The target was an ant venom allergen Sol i 2/4 domain-containing protein from Formicinae.

Target sequence: MKNLLLVACLLTISFASDPAKVKKFYDSIDTCVQELHTPGVPKKSPLNIEQYTPDIVLCSLHKHDMIDEQGLIIKEKLFENFDNIISDETKLRQAKEIISMCIEQAYQSPVSNYEKTMAVINCGTRVIDLFEKPQ

Starting antibody Fv, with heavy (HC) and light (LC) chains each numbered sequentially: VH: DVQLVESGGGLVQPGGSRKLSCAASGFLIVLRSNHWVRQAPEKGLEWVAYIGKYADGKYYADTVKGRFTISRDNPKNTLFLQMTSLRSEDTAMYYCARSAKRNGKDLNYMQVWGAGTTVTVSS VL: DIQLTQSPASLAVSLGQRVTISCRASESLSDSDGNLLQWYQQKPGQPPKLLIYAASNLNSGVPARFSGSGSGTDFSLNIHPVEEDDIAMYFCQQSKHNTVTFGGGTKLEIK

This is the structural model for those sequences.
Amino acid sequence: MKNLLLVACLLTISFASDPAKVKKFYDSIDTCVQELHTPGVPKKSPLNIEQYTPDIVLCSLHKHDMIDEQGLIIKEKLFENFDNIISDETKLRQAKEIISMCIEQAYQSPVSNYEKTMAVINCGTRVIDLFEKPQ
Amino acid sequence: DVQLVESGGGLVQPGGSRKLSCAASGFLIVLRSNHWVRQAPEKGLEWVAYIGKYADGKYYADTVKGRFTISRDNPKNTLFLQMTSLRSEDTAMYYCARSAKRNGKDLNYMQVWGAGTTVTVSS
Amino acid sequence: DIQLTQSPASLAVSLGQRVTISCRASESLSDSDGNLLQWYQQKPGQPPKLLIYAASNLNSGVPARFSGSGSGTDFSLNIHPVEEDDIAMYFCQQSKHNTVTFGGGTKLEIK
Repeated sequence: MKNLLLVACLLTISFASDPAKVKKFYDSIDTCVQELHTPGVPKKSPLNIEQYTPDIVLCSLHKHDMIDEQGLIIKEKLFENFDNIISDETKLRQAKEIISMCIEQAYQSPVSNYEKTMAVINCGTRVIDLFEKPQ
Repeated sequence: DVQLVESGGGLVQPGGSRKLSCAASGFLIVLRSNHWVRQAPEKGLEWVAYIGKYADGKYYADTVKGRFTISRDNPKNTLFLQMTSLRSEDTAMYYCARSAKRNGKDLNYMQVWGAGTTVTVSS
Repeated sequence: DIQLTQSPASLAVSLGQRVTISCRASESLSDSDGNLLQWYQQKPGQPPKLLIYAASNLNSGVPARFSGSGSGTDFSLNIHPVEEDDIAMYFCQQSKHNTVTFGGGTKLEIK
């Protein structure tokens, strides 16, 4: 009885986000926006997900070492990052489920690793809506 | 294993055109900076062109500016050199090379090289 | 463009001797990022191979008998002791400008 209550309490504990890692994510997006910026075009905001092109997301994943030597997303590293930047347990589970489905879907096609990675990015960019915002 | 394989060389007449390819394996070519370097028979190395990672810039040697275009096809993981208005002095072995990387930054020197492909411009 | 002048153009030495190859730049290759000069080895029938970066740093896997030195406009590649495997062309290369340039090359032979 007492051990069952302890397990139940642990299962309902939401993970707190790490503000430094949240900031690191958005700083990497800003860096990628600057690297990809076309002179004469208004600069994209790292806080506006609708302005995230697939190339910006690829750049950010690459800077976080989430792309392997073969050009594929390293799911375990991506999920580890989610653990630090999503505090709500329901949102965390949802983000991981979406990415897992995107990977499964993309890897069924006989396309290049670049196309697989870009398909995962296009399918899964909406999970960024689940991230904590910087303070 | 990281590898660069050039192709598309051969004999071409002066004034002609030719497109060289460099197939990359072991990495995504869009994530790195890449170069073309050539070597005329019994001569030294001459840098030809550069393309930066992502949408970064393109740079050319003065000897080829306006005649050669560097590009890439990201789905095919392939770098290209489109050559036009070819001259006899363009006869060379053409190497594809990937920039070195230090502290996450691509640098302007070449760590990985292909075996090269030969272009001969002759009547 | 930055011009790089290598000397000598060719040399032949006995095994075990010391070789010094010079590279002189038309302008300083030193800045806040260090000395922006590289050395490459090219063996017959092979593509170039990076030996030394930033004037004095050995690339991974390069034997310690290779060393580089210099700053500003004057740089040197040193090989000691010379081994038969060192028969090659040697090129310096500047990375200060986006328009990369190479030296004319130095041919090393064994007597």

None of these binders was made or assayed; all structures and binding effects are computed predictions.

The first mutant, HC K53R in CDR-H2, ranked far better than the starting design. The original lysine lay near target Lys63, a like charge, and had no acidic partner. Arginine remained near Lys63 but formed a salt bridge with target Glu35, probably because its longer side chain and broad guanidinium group could reach a carboxylate that lysine did not. Nearby contacts also appeared: HC Val30 met target Leu58, HC Leu31 met target Ile67, and HC Tyr54 met Glu35. This mutant became the baseline.

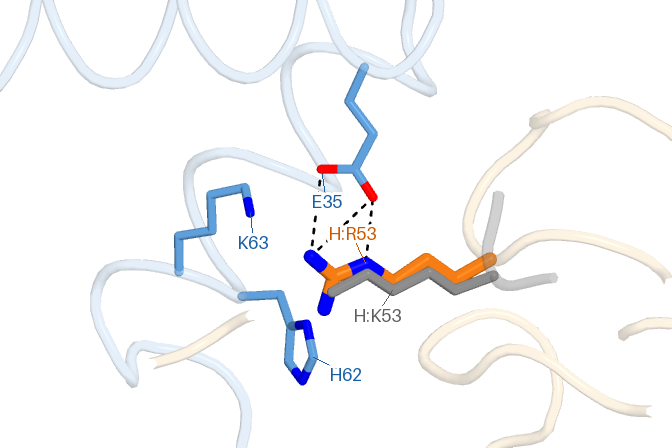
HC K53R with target Glu35, His62 and Lys63; in the close-ups, old side chains are gray, new ones orange and target residues blue. The close-ups each come from a single predicted structure, whose polar contacts are dashed; some don't hold up in repeat predictions, and the text doesn't count them.

The predicted effect of HC D56Y, further along CDR-H2, was negative. Asp56 had made no lasting contact with the target, and tyrosine only grazed target Leu36. A large ring that finds so little surface may offer nothing to repay its bulk, although the contacts did not establish why the result was worse. Aspartate was retained.

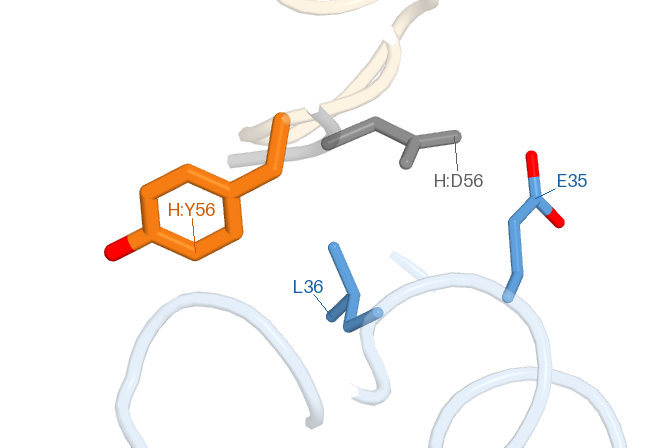
HC D56Y with target Glu35 and Leu36.

HC K101H, in CDR-H3, left the ranking about where it was. Lysine had just brushed target His62, and the shorter histidine made no persistent contact. So marginal an interaction apparently counted for little, and the baseline kept its lysine.

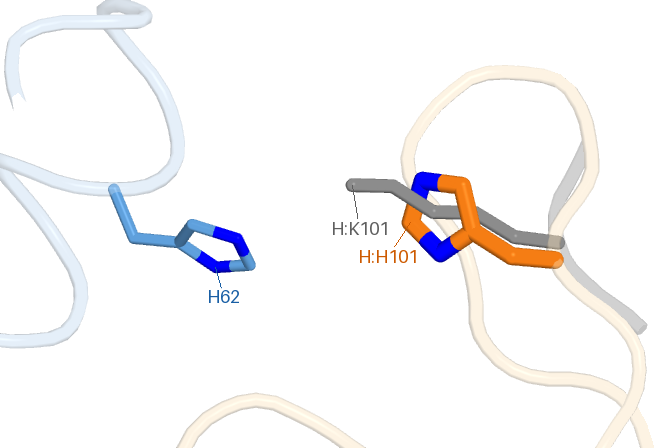
HC K101H with target His62.

The calculation disfavored HC A55L, and it was not adopted. This CDR-H2 alanine had lightly touched target Leu36 and Asp55, whereas leucine rested against the aspartate alone. The added hydrocarbon thus met a charged residue and missed the hydrophobic one. Covering a carboxylate without supplying a polar partner is generally costly, which may explain the result.

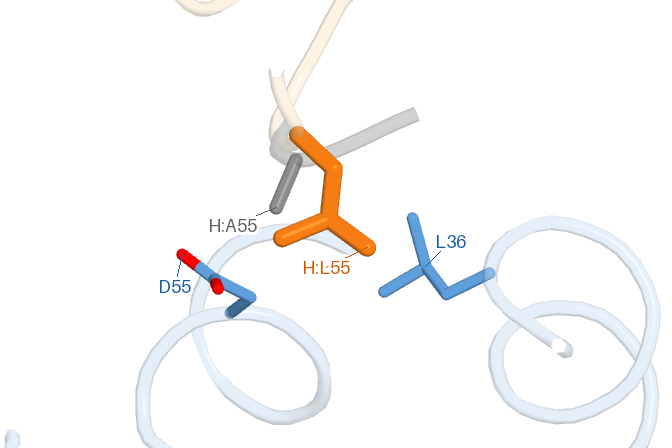
HC A55L with target Leu36 and Asp55.

HC G26V, in CDR-H1, was predicted to be very harmful. Glycine had made only glancing contact with target Glu69, and the valine mutant could not be placed reliably on the target. That small contact hardly accounted for the loss. Glycine can adopt backbone angles that a β-branched residue resists, so a change in loop shape was a plausible cause. Gly26 stayed.

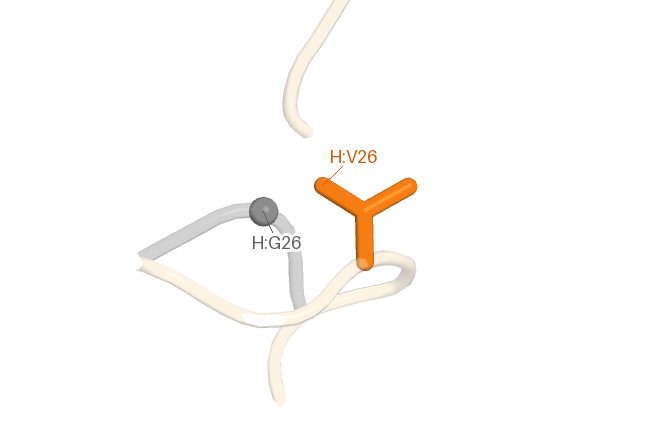
HC G26V laid onto the baseline's pose, with no target residue near enough to be drawn.

For HC G52R, in CDR-H2, the predicted effect was positive. Glycine had no steady partner, and arginine reached only the fringe of target Glu35. The clearer changes occurred in CDR-H3, where HC Lys101 settled against target His62 and the backbone of HC Gly104 formed a hydrogen bond to target Lys63. The benefit may have come from more positive charge near Glu35, from an adjustment of the neighboring loop, or from both. G52R joined K53R in the baseline.

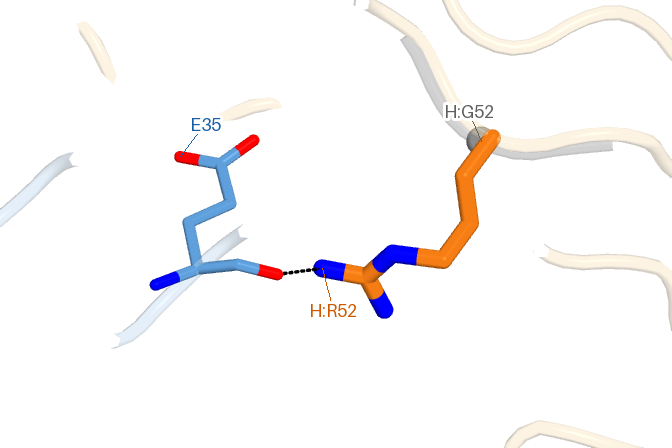
HC G52R with target Glu35.

The CDR-H1 double mutant HC L28D/V30N ranked far worse and was set aside. Leu28 had lain against target Gly71 and Tyr114, and Val30 against target Leu58 and Tyr114. After both were replaced, the model gave no dependable binding arrangement. Aspartate and asparagine are costly to strip of water and would be expected to suit this largely nonpolar patch poorly, but the loss could not be assigned to either mutation alone.

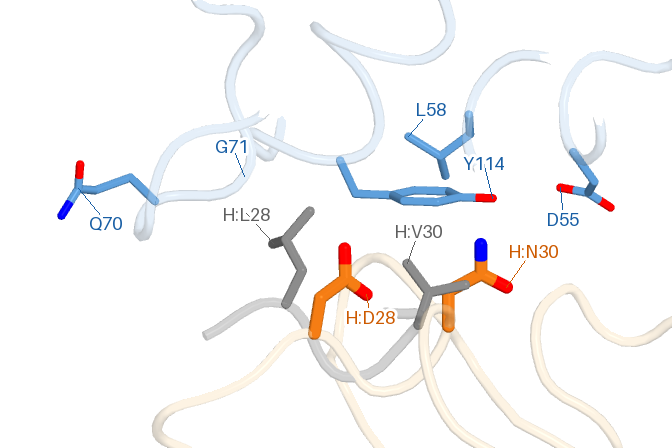
HC L28D/V30N with target Asp55, Leu58, Gln70, Gly71 and Tyr114.

HC R53S/Y54L, in CDR-H2, was also disfavored by the calculation. Serine made no sustained contact, so the salt bridge to target Glu35 disappeared. Tyr54 had spread across target Glu35, Leu36, Cys59 and His62 and formed a hydrogen bond to the histidine; leucine touched only target Leu58 and Cys59. HC Val30 also lost Leu58. New hydrogen bonds, from the HC Pro75 backbone to target Ser112 and from HC Lys101 to the His62 backbone, apparently did not compensate. Either mutation could have been responsible, and neither was kept.

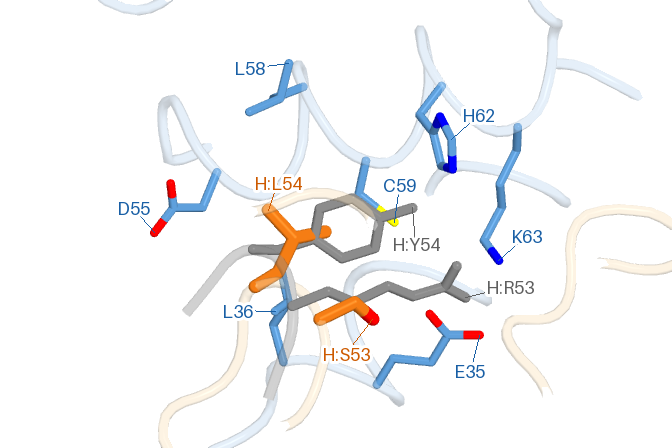
HC R53S/Y54L with target Glu35, Leu36, Asp55, Leu58, Cys59, His62 and Lys63.

The CDR-H3 pair HC K101I/G104Y was predicted to be harmless, though no real improvement. Isoleucine gave up the lysine's hydrogen bond and close contact with target His62, leaving only a faint touch. Tyrosine preserved the backbone hydrogen bond to target Lys63, leaned against Lys63 and target Asp65, and added a hydrogen bond to the aspartate. Gains and losses may have canceled, or both may have been minor. The baseline was unchanged.

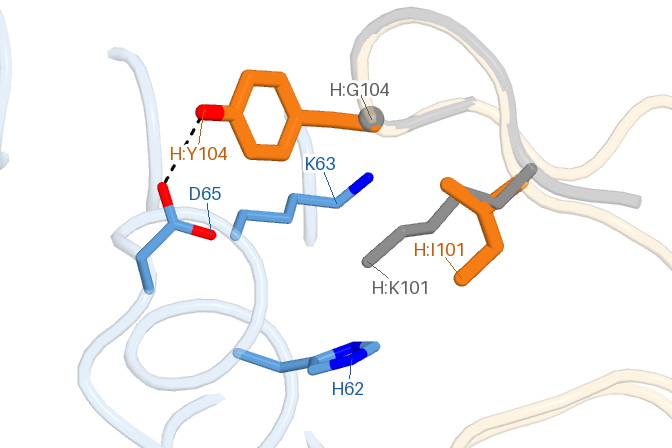
HC K101I/G104Y with target His62, Lys63 and Asp65.

With HC K105N, the predicted effect was neutral. Neither lysine nor asparagine engaged the target steadily from this CDR-H3 position, so removing the charge broke no direct interaction. The mutation was not carried forward.

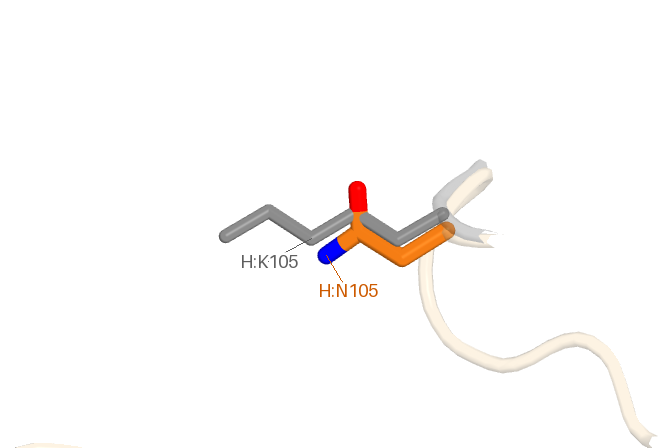
HC K105N, with no target residue near enough to be drawn.

HC A100T, also in CDR-H3, ranked about level with the baseline. Alanine had no regular contact with the target, and the added hydroxyl and methyl groups of threonine found none either. Alanine remained in place.

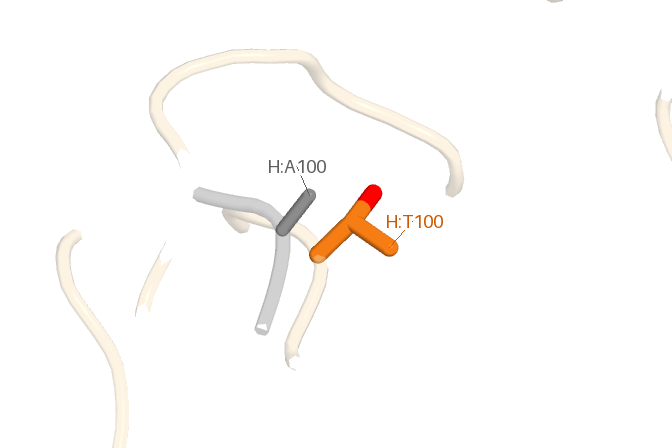
HC A100T, with no target residue near enough to be drawn.

HC L28A/D106E, spanning CDR-H1 and CDR-H3, was predicted to be helpful. Alanine surrendered the leucine's contacts with target Gly71 and Tyr114, but its backbone formed a hydrogen bond with that of target Glu69, and the HC Gly26 backbone gained one to target Gln70. A smaller side chain may have let CDR-H1 lie closer along this target loop. Meanwhile, HC Lys101 lost its hold on target His62, and HC Gly104 its bond to target Lys63.

Position 106 stayed clear of the target with either acid. The contacts therefore pointed toward L28A, but neither mutation was examined alone. The result also suggested that losing the leucine's packing was not enough to explain the earlier L28D/V30N outcome. Both L28A and D106E entered the baseline.

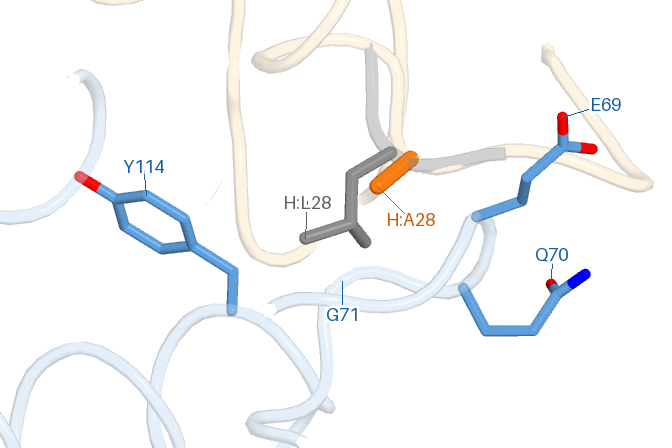
HC L28A with target Glu69, Gln70, Gly71 and Tyr114.

HC Y54S had a strongly negative predicted effect and was discarded. In this baseline, the CDR-H2 tyrosine covered the helical residues Glu35, Leu36, Leu58, Cys59 and His62 of the target, with a hydrogen bond to His62. With serine, no trustworthy complex emerged. Serine retains a hydroxyl but has neither the ring's surface nor its reach, both of which probably mattered here.

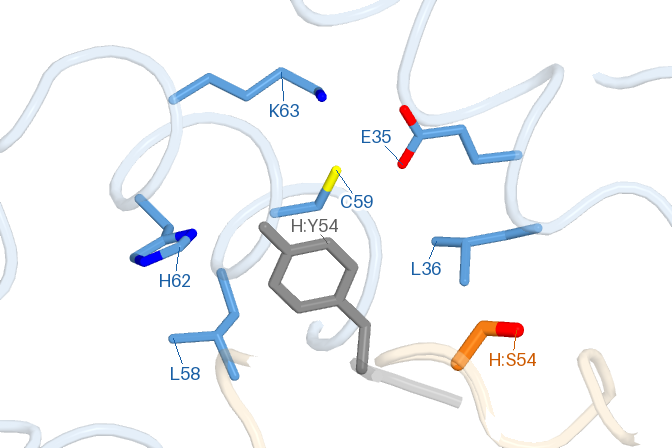
HC Y54S with target Glu35, Leu36, Leu58, Cys59, His62 and Lys63.

The calculation heavily disfavored HC L31G, in CDR-H1. Leucine had nestled against target Leu58 and His62, about a helical turn apart, and without it the antibody's placement became uncertain. Glycine would remove that hydrophobic contact and could also loosen the loop. Leu31 was kept.

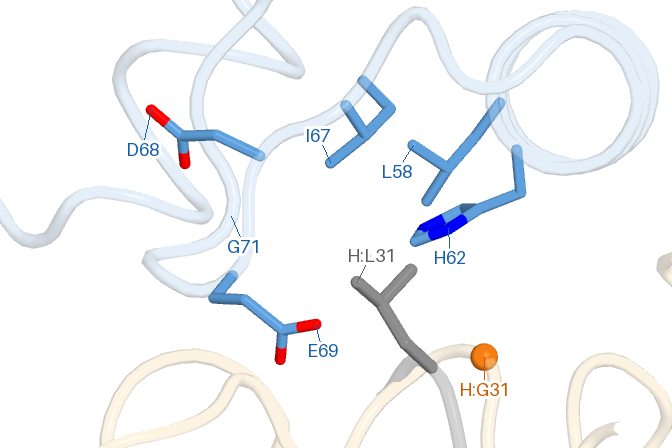
HC L31G with target Leu58, His62, Ile67, Asp68, Glu69 and Gly71.

HC L31W/Y54M ranked far below the baseline and was dropped. Both original residues had contacted target Leu58 and His62, and the mutant yielded no reliable model of the complex. Tryptophan may have been too large for the leucine's space, while methionine lacks the tyrosine's flat ring and hydroxyl. Their separate effects were unknown, but keeping both positions hydrophobic was not sufficient.

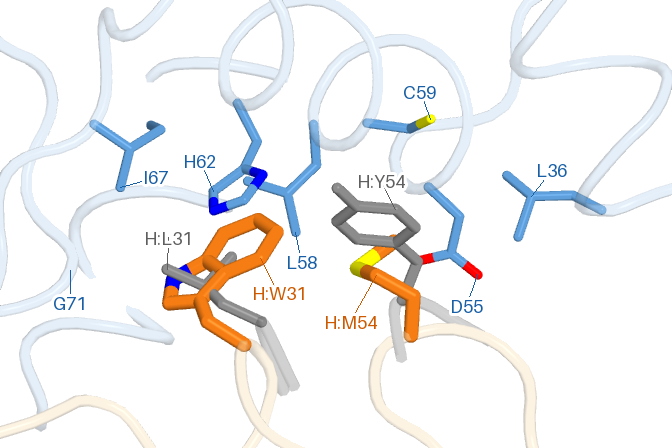
HC L31W/Y54M with target Leu36, Asp55, Leu58, Cys59, His62, Ile67 and Gly71.

A large negative effect was predicted for HC F27S, in CDR-H1. Phenylalanine had only skimmed target Glu69 and Gln70, yet the serine mutant had no well-defined position on the target. The contacts did not explain this. An aromatic residue here often supports CDR-H1 from within the antibody, so its removal may have disturbed the adjacent backbone hydrogen bonds. The baseline retained Phe27.

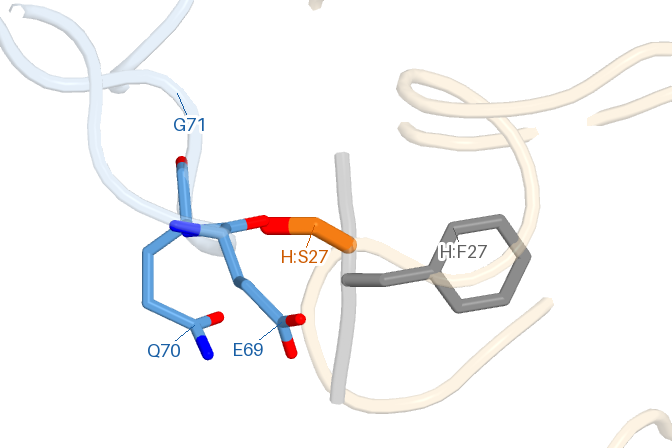
HC F27S laid onto the baseline's pose, with target Glu69, Gln70 and Gly71.

HC R53W, in CDR-H2, was predicted to be harmful. Tryptophan lay against target His62 and removed the like-charge pairing with target Lys63, but forfeited the salt bridge to target Glu35. HC Tyr54 lost Glu35 and target Leu36, HC Leu31 traded target Leu58 for Ile67, and HC Lys101 regained its packing and hydrogen bond with His62. Taken with the lysine comparison, this suggested that reaching Glu35 mattered more than avoiding Lys63. Arginine stayed.

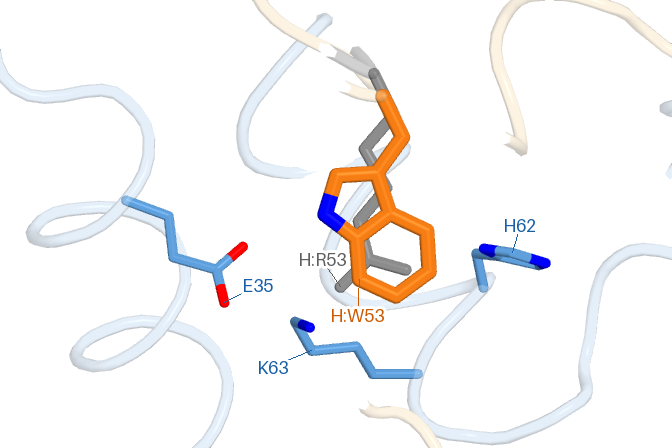
HC R53W with target Glu35, His62 and Lys63.

The best design overall carried HC L28A/G52R/K53R/D106E with an unchanged LC. It ranked far better than the start, and its interface was predicted with confidence.

Final sequence: VH: DVQLVESGGGLVQPGGSRKLSCAASGFAIVLRSNHWVRQAPEKGLEWVAYIRRYADGKYYADTVKGRFTISRDNPKNTLFLQMTSLRSEDTAMYYCARSAKRNGKELNYMQVWGAGTTVTVSS VL: DIQLTQSPASLAVSLGQRVTISCRASESLSDSDGNLLQWYQQKPGQPPKLLIYAASNLNSGVPARFSGSGSGTDFSLNIHPVEEDDIAMYFCQQSKHNTVTFGGGTKLEIK

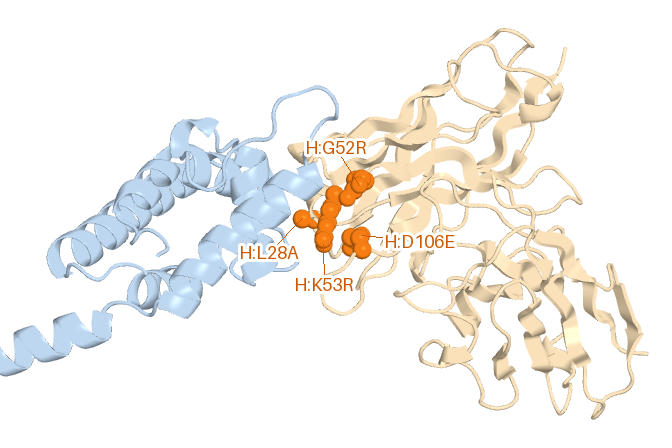
The final complex, with the target pale blue, the binder pale orange and side chains that differ from the start as orange spheres.

For this target, the predictions favored an interface carried by CDR-H1 and CDR-H2. The helical surface around target Leu36, Leu58, Cys59 and His62 was best served by tyrosine at HC position 54, offering a broad ring and a hydrogen bond, with leucine at 31 and a small alanine at 55. Target Glu35 called for arginine at HC position 53, even beside target Lys63, and a further arginine at 52 was favored. HC Val30 bridged target Leu58 and Tyr114, while framework residues HC Asn74 and Pro75, never varied, also rested on Tyr114.

Along the target loop at Glu69 and Gln70, the favored design used backbone hydrogen bonds from HC Gly26 and Ala28, with Phe27 preserved between them. The CDR-H3 mutations tried on their own made little difference. The calculations argued against cutting down HC Phe27, Leu31 or Tyr54, replacing Gly26 with valine, putting polar residues at 28 and 30 together, adding bulky hydrophobic groups at 55 or 56, and giving up the salt bridge to target Glu35.